The surface our binder covers, on a BON domain-containing protein from a Planctomycetales bacterium, is a largely hydrophobic helical patch bordered by loops carrying histidines and an arginine.

Here is the target: MIRRHPDHSLKTYEVRVGHHCVVVQGSGRSDALQVARQRLANELPRLWDVIHTLDDERFDAREVSEQ

And here is our starting minibinder, 85 residues long: NPAYEEESIRDVEAARAKVDEWRDRFRRGEASLAEVAAAMREVATFLILMPGPPEGESISPRQERLEEEVLDEIQAVLAEARAAQ

In silico complex, binder last:
């Protein structure tokens, strides 16, 4: 069995939009925003369509240190 | 933070007034489903983009409940409009 993709580049991001905030794992900003939209849409199902159609620039994604 | 909360509550109430306005227009036959849906999307976008309180503070339970009520009202208006088609 060949192991083709070790997972060692995930970072922690704090992603904000308006007064909403989620903490997610991602390999970079774009990946973190994709994960954050899914998390936010699950937490705010009435806003599903809006969350998925907002431009990326509306979100503030900040990489955070664990310690 | 009373100033942030007072301003935010006023903005959420303005959003509610827009939802009420479009519901009434739809019920009077003065708006299509497409127009109501676009208006409700604009209100929802306004709500999600509302700025947060100063760092280290959370929105009050009152503001949270009011925002949730307006979101529920948006869904109710959309459901009513879709059912009338």
């Amino acid at each position: 069995m060949i192991r083709r993709h070790p997972d060692h580049s995930l970072k922690t991001y704090e992603v904000r939009v308006g007064h909403h905030c989620v903490v997610v794992q991602g390999s970079g900003r774009s990946d973190a925003l994709q994960v954050a939209r899914q998390r936010l849409a699950n937490e705010l199902p009435r806003l599903w369509d809006v969350i998925h159609t907002l431009d990326d620039e509306r979100f503030d994604a900040r990489e955070v240190s664990e310690q | 933070n009373p100033a942030y909360e007072e301003e935010s509550i006023r903005d959420v109430e303005a959003a509610r007034a827009k939802v009420d306005e479009w519901r009434d227009r739809f019920r009077r036959g003065e708006a299509s489903l497409a127009e109501v849906a676009a208006a409700m999307r604009e209100v929802a976008t306004f709500l999600i983009l509302m700025p947060g309180p100063p760092e280290g503070e959370s929105i009050s339970p009152r503001q949270e409940r009011l925002e949730e009520e307006v979101l529920d009202e948006i869904q109710a208006v959309l459901a009513e409009a879709r059912a009338a088609q």

The binder's second helix lies against target Leu47, Ile51 and Leu54, the following loop meets target His19, and the third helix reaches both His19 and Arg46. All structures and binding effects here come from a prediction model, with no laboratory test behind them. We compare each candidate with the baseline, the best design so far.

## Candidate 1: Ile48Phe

We begin in the second helix, where Ile48 rests on target Leu47, Ile51 and Leu54. Against the baseline, the Ile48Phe variant wins on predicted affinity. The ring keeps those partners and adds target Val17, His20 and Val50, probably filling the hydrophobic patch more completely. We carry Phe48 forward.

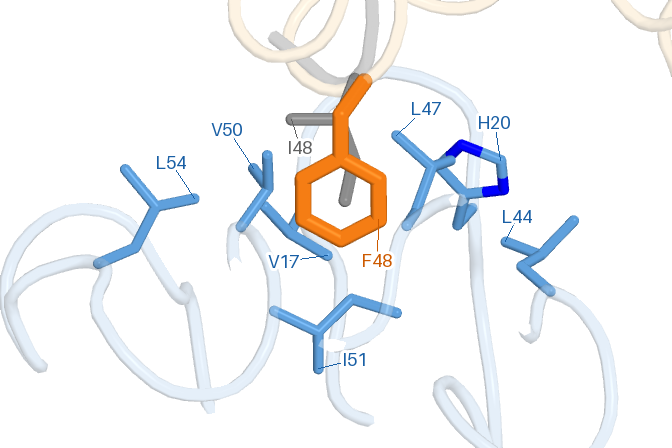
Ile48Phe, with the old side chain gray, the new one orange, and target residues, including Val17, His20 and Val50, blue. Here and below, any dashes link polar atoms that lie close in one sampled model; the text goes by what most predictions agree on, which may be fewer bonds.

## Candidate 2: Met50Gly

Loop residue Met50 hydrogen-bonds to target His19, backbone to backbone. With Met50Gly, the modelled interaction suffers badly. Glycine's backbone still bonds to His19, but binder Glu67 loses that histidine. Added flexibility may unsettle the loop.

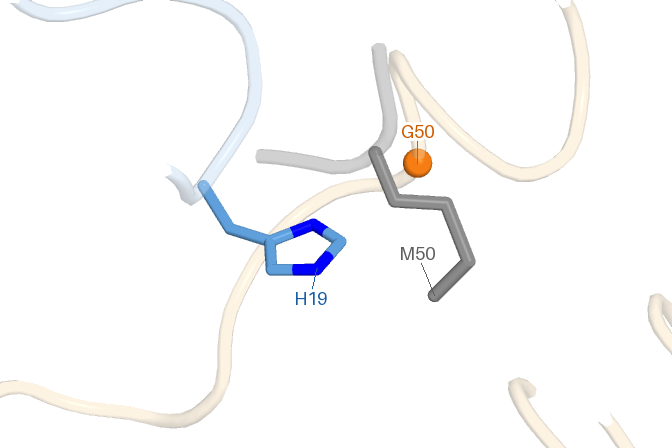
Met50Gly beside target His19.

## Candidate 3: Ile59Thr

Further along the loop, Ile59 leans on target His19. Once Ile59Thr is in the sequence, expected affinity is lower. Threonine only grazes the ring, suggesting that a smaller, more polar side chain covers it poorly.

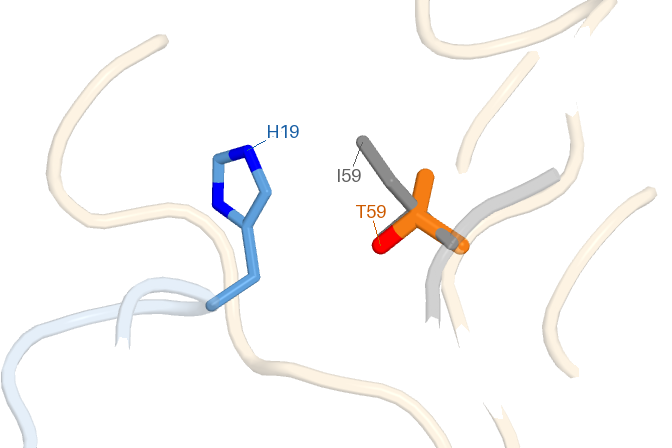
Ile59Thr beside target His19.

## Candidate 4: Leu47Ser, Gly52Ser, Glu67Thr

Binder Leu47 brushes target His19, Gly52 brushes target Gly18 and His19, and Glu67 rests against His19 with a hydrogen bond. This variant loses heavily to the baseline on predicted affinity. Ser47 remains peripheral, Ser52 bonds to Gly18's backbone, and Thr67 has no lasting contact. We cannot separate the three effects.

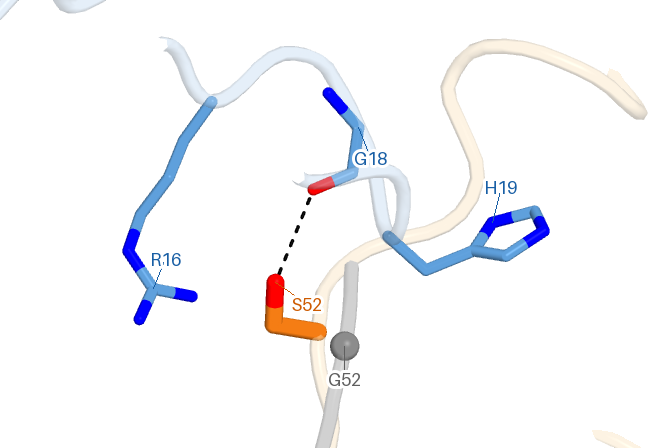
Gly52Ser with target Arg16, Gly18 and His19.

## Candidate 5: Leu49Val

Leu49, in the second helix, touches target Leu54. The computed interaction is essentially unaffected by Leu49Val. Valine keeps that contact and adds target Arg58, so either aliphatic side chain seems adequate. We keep leucine.

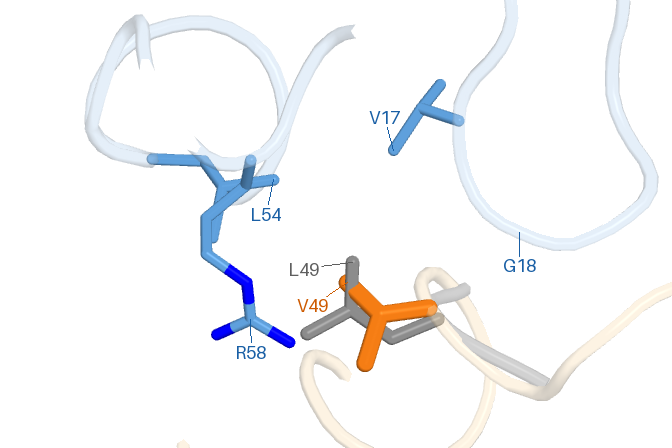
Leu49Val with target Val17, Gly18, Leu54 and Arg58.

## Candidate 6: Leu71Glu

In the third helix, Leu71 lies against target Arg46 and Leu47. With Leu71Glu in place, predicted affinity is much lower. Glutamate touches both but forms no salt bridge, and binder Arg41 loses its hydrogen bond to target Thr53. Placing a charge against leucine is probably costly.

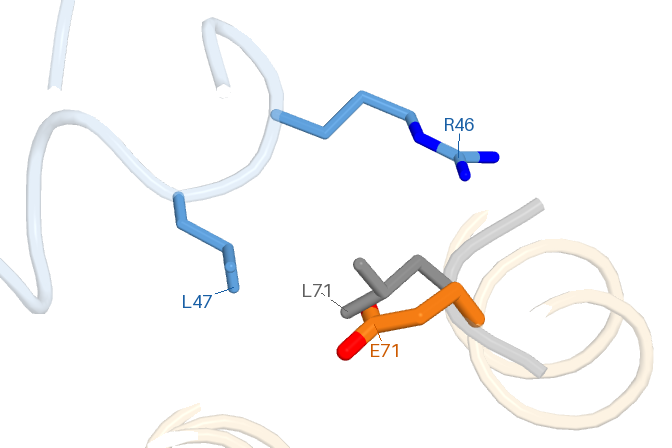
Leu71Glu with target Arg46 and Leu47.

## Candidate 7: Tyr4Phe, Arg41Phe, Gly52Ala

Tyr4, in the first helix, skims target His19; Arg41, in the second, hydrogen-bonds to target Thr53; and Gly52 skims target Gly18 and His19. This variant beats the baseline on predicted affinity.

Phe41 settles against target Asp49, Val50 and Thr53, Ala52 meets His19, and Phe4 makes no stable contact. The added packing plausibly helps, though no single substitution can take the credit. All three join the baseline.

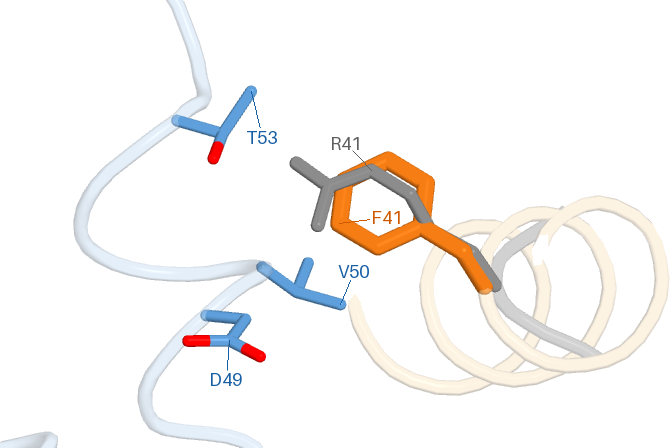
Arg41Phe with target Asp49, Val50 and Thr53.

## Candidate 8: Phe48Ile

Phe48 spans the patch from target Val17 and His20 to Leu54. When Phe48Ile restores the original residue, the modelled interaction suffers. Isoleucine retains target Leu47, Ile51 and Leu54 but gives up Val17, His20 and Val50, supporting the idea that the ring's reach matters.

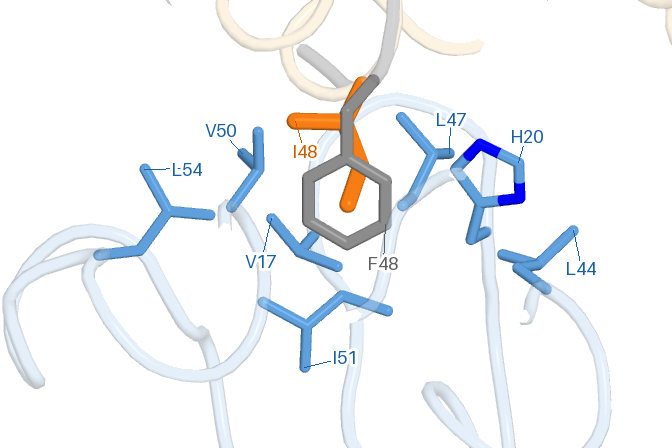
Phe48Ile among target residues including Val17, His20 and Val50.

## Candidate 9: Glu67Gln

Glu67, in the third helix, touches and hydrogen-bonds to target His19. After Glu67Gln, expected affinity is about unchanged. Glutamine hardly reaches His19, while the backbones of binder Phe48 and Met50 gain bonds to target His20 and His19, respectively. Perhaps these compensate, or the original bond adds little. Glutamate stays.

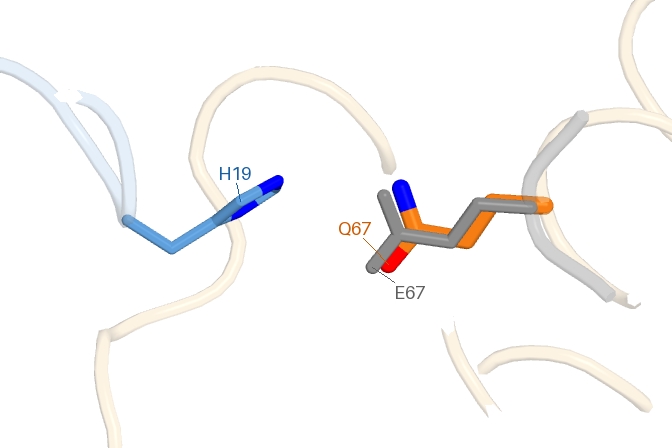
Glu67Gln beside target His19.

## Candidate 10: Pro51Ser, Ile59Phe, Glu68Asp

Pro51 lightly touches target Gly18 and His19, Ile59 rests on His19, and Glu68 shares a backbone hydrogen bond with target Arg46. Against the baseline, this variant loses by a wide margin on predicted affinity. The binder sits differently: Asp68 forms a salt bridge with Arg46, but neither new loop residue holds a contact. The loop changes may be responsible, though none is isolated.

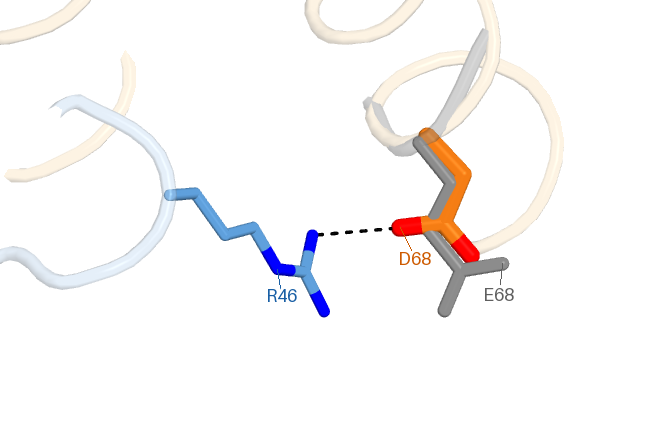
Glu68Asp near target Arg46, with the old binder superimposed on the new pose.

## Candidate 11: Thr45Trp, Ala52Ser, Leu71Tyr

Thr45, in the second helix, contacts target Val50; Ala52 contacts target His19; and Leu71 contacts target Arg46 and Leu47. With these substitutions, the computed interaction suffers greatly. Trp45 shifts to target Thr53 and Leu54, Ser52 adds a bond to target Gly18's backbone, and Tyr71 keeps leucine's partners. The contacts alone don't explain the drop.

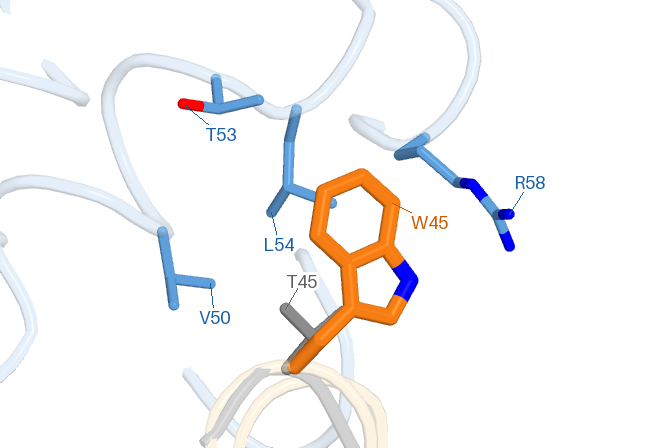
Thr45Trp with target Val50, Thr53, Leu54 and Arg58.

## Candidate 12: Phe48Arg

We return to Phe48, on the target's hydrophobic patch. Once Phe48Arg is in, predicted affinity is far lower. The binder repositions, and arginine touches only target Leu44. The patch probably cannot accommodate its charge.

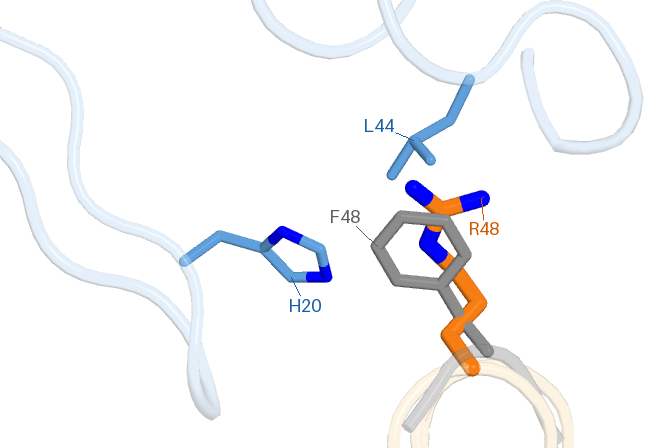
Phe48Arg with target His20 and Leu44, the old binder overlaid on the new pose.

## Candidate 13: Phe48His

Phe48His swaps the ring covering that same patch for a smaller, more polar one. The variant falls far behind the baseline on predicted affinity. The model cannot place the binder reliably, so we have no contacts to read, but a ring alone seems insufficient without hydrophobicity.

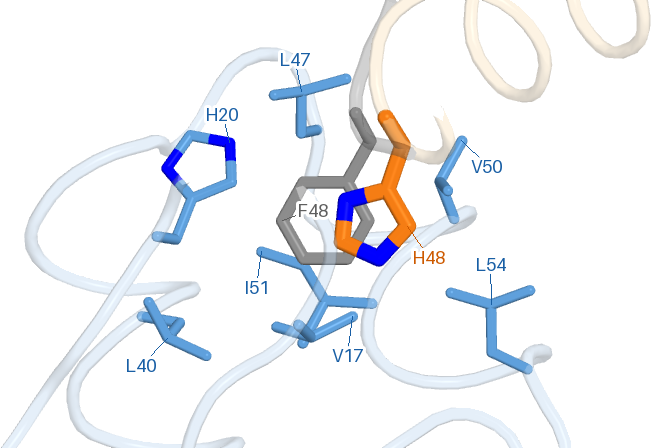
Phe48His overlaid on the earlier pose, near target residues including Val17, Leu47 and Ile51.

## Candidate 14: Glu68Met

Glu68, in the third helix, has that backbone hydrogen bond with target Arg46. The modelled interaction is largely unaffected by Glu68Met. Methionine finds no consistent partner, so the bond appears dispensable. The baseline stands.

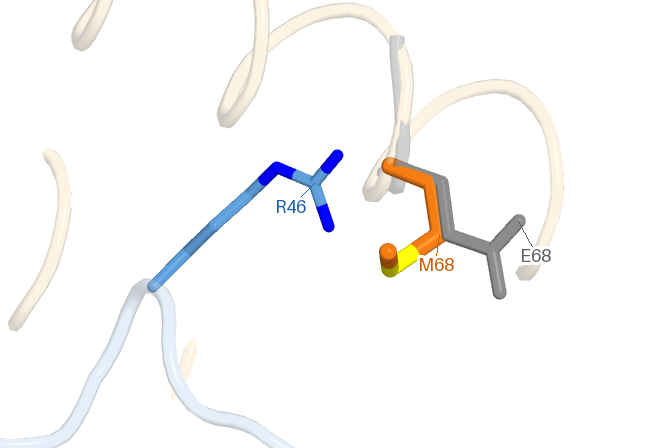
Glu68Met near target Arg46.

## Candidate 15: Phe41Met, Phe48Arg, Glu67Arg

Phe41 covers target Asp49, Val50 and Thr53, Phe48 fills the central patch, and Glu67 bonds to target His19. With all three replaced, expected affinity is lower. The binder adopts another pose, where Arg48 just brushes His19 and the other two make no sustained contact. Losing Phe48 likely contributes, given candidate 12.

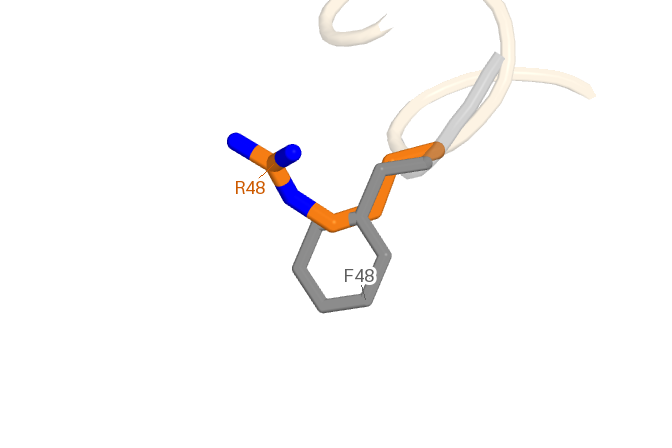
Phe48Arg, with the old binder overlaid on the new pose and no target residue close enough to draw.

## Candidate 16: Phe41Leu, Phe48His, Glu67Lys

These substitutions again replace the two rings on the target's helical surface and the glutamate at target His19. Against the baseline, the variant loses severely on predicted affinity. No dependable binding arrangement emerges, echoing Phe48His alone, which may be enough to explain it.

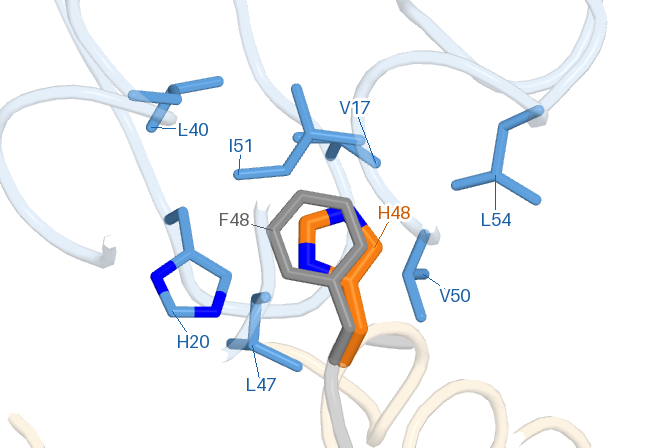
Phe48His in the triple variant, overlaid on the earlier pose near target residues including His20, Val50 and Leu54.

## What this target wants

The best design is candidate 7, carrying Tyr4Phe, Arg41Phe, Ile48Phe and Gly52Ala. It is predicted to bind far better than the start, with a confidently modelled interface.

Here is its sequence: NPAFEEESIRDVEAARAKVDEWRDRFRRGEASLAEVAAAMFEVATFLFLMPAPPEGESISPRQERLEEEVLDEIQAVLAEARAAQ

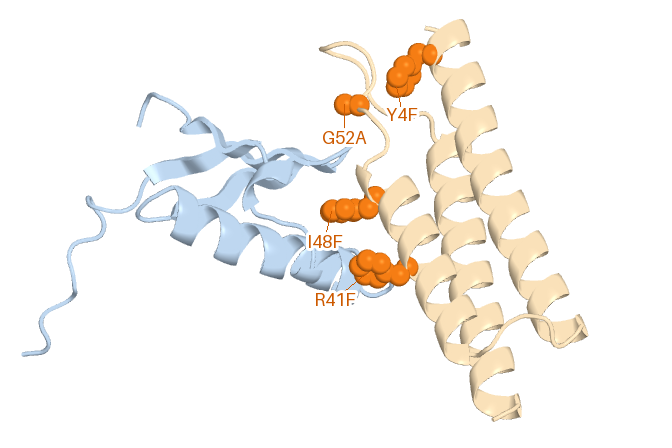
The final complex, with the target pale blue, the binder pale orange, and side chains that differ from the start as orange spheres.

Above all, the predictions favor phenylalanine at binder position 48, bridging target Val17 and His20 to Leu47, Val50, Ile51 and Leu54. Isoleucine does less well there, and arginine and histidine far less. They also favor Phe41 and Ala52, though only as a group with Phe4.

Around target His19, they favor keeping binder Met50, with its backbone hydrogen bond, and hydrophobic Ile59. At target Arg46 and Leu47, they favor nonpolar Leu71, while neighbouring binder Asp72 supplies the salt bridge. Binder positions 49, 67 and 68 each tolerate the single substitution tried. What the predictions warn against is charge or polarity at 48, glycine at 50, threonine at 59 and glutamate at 71.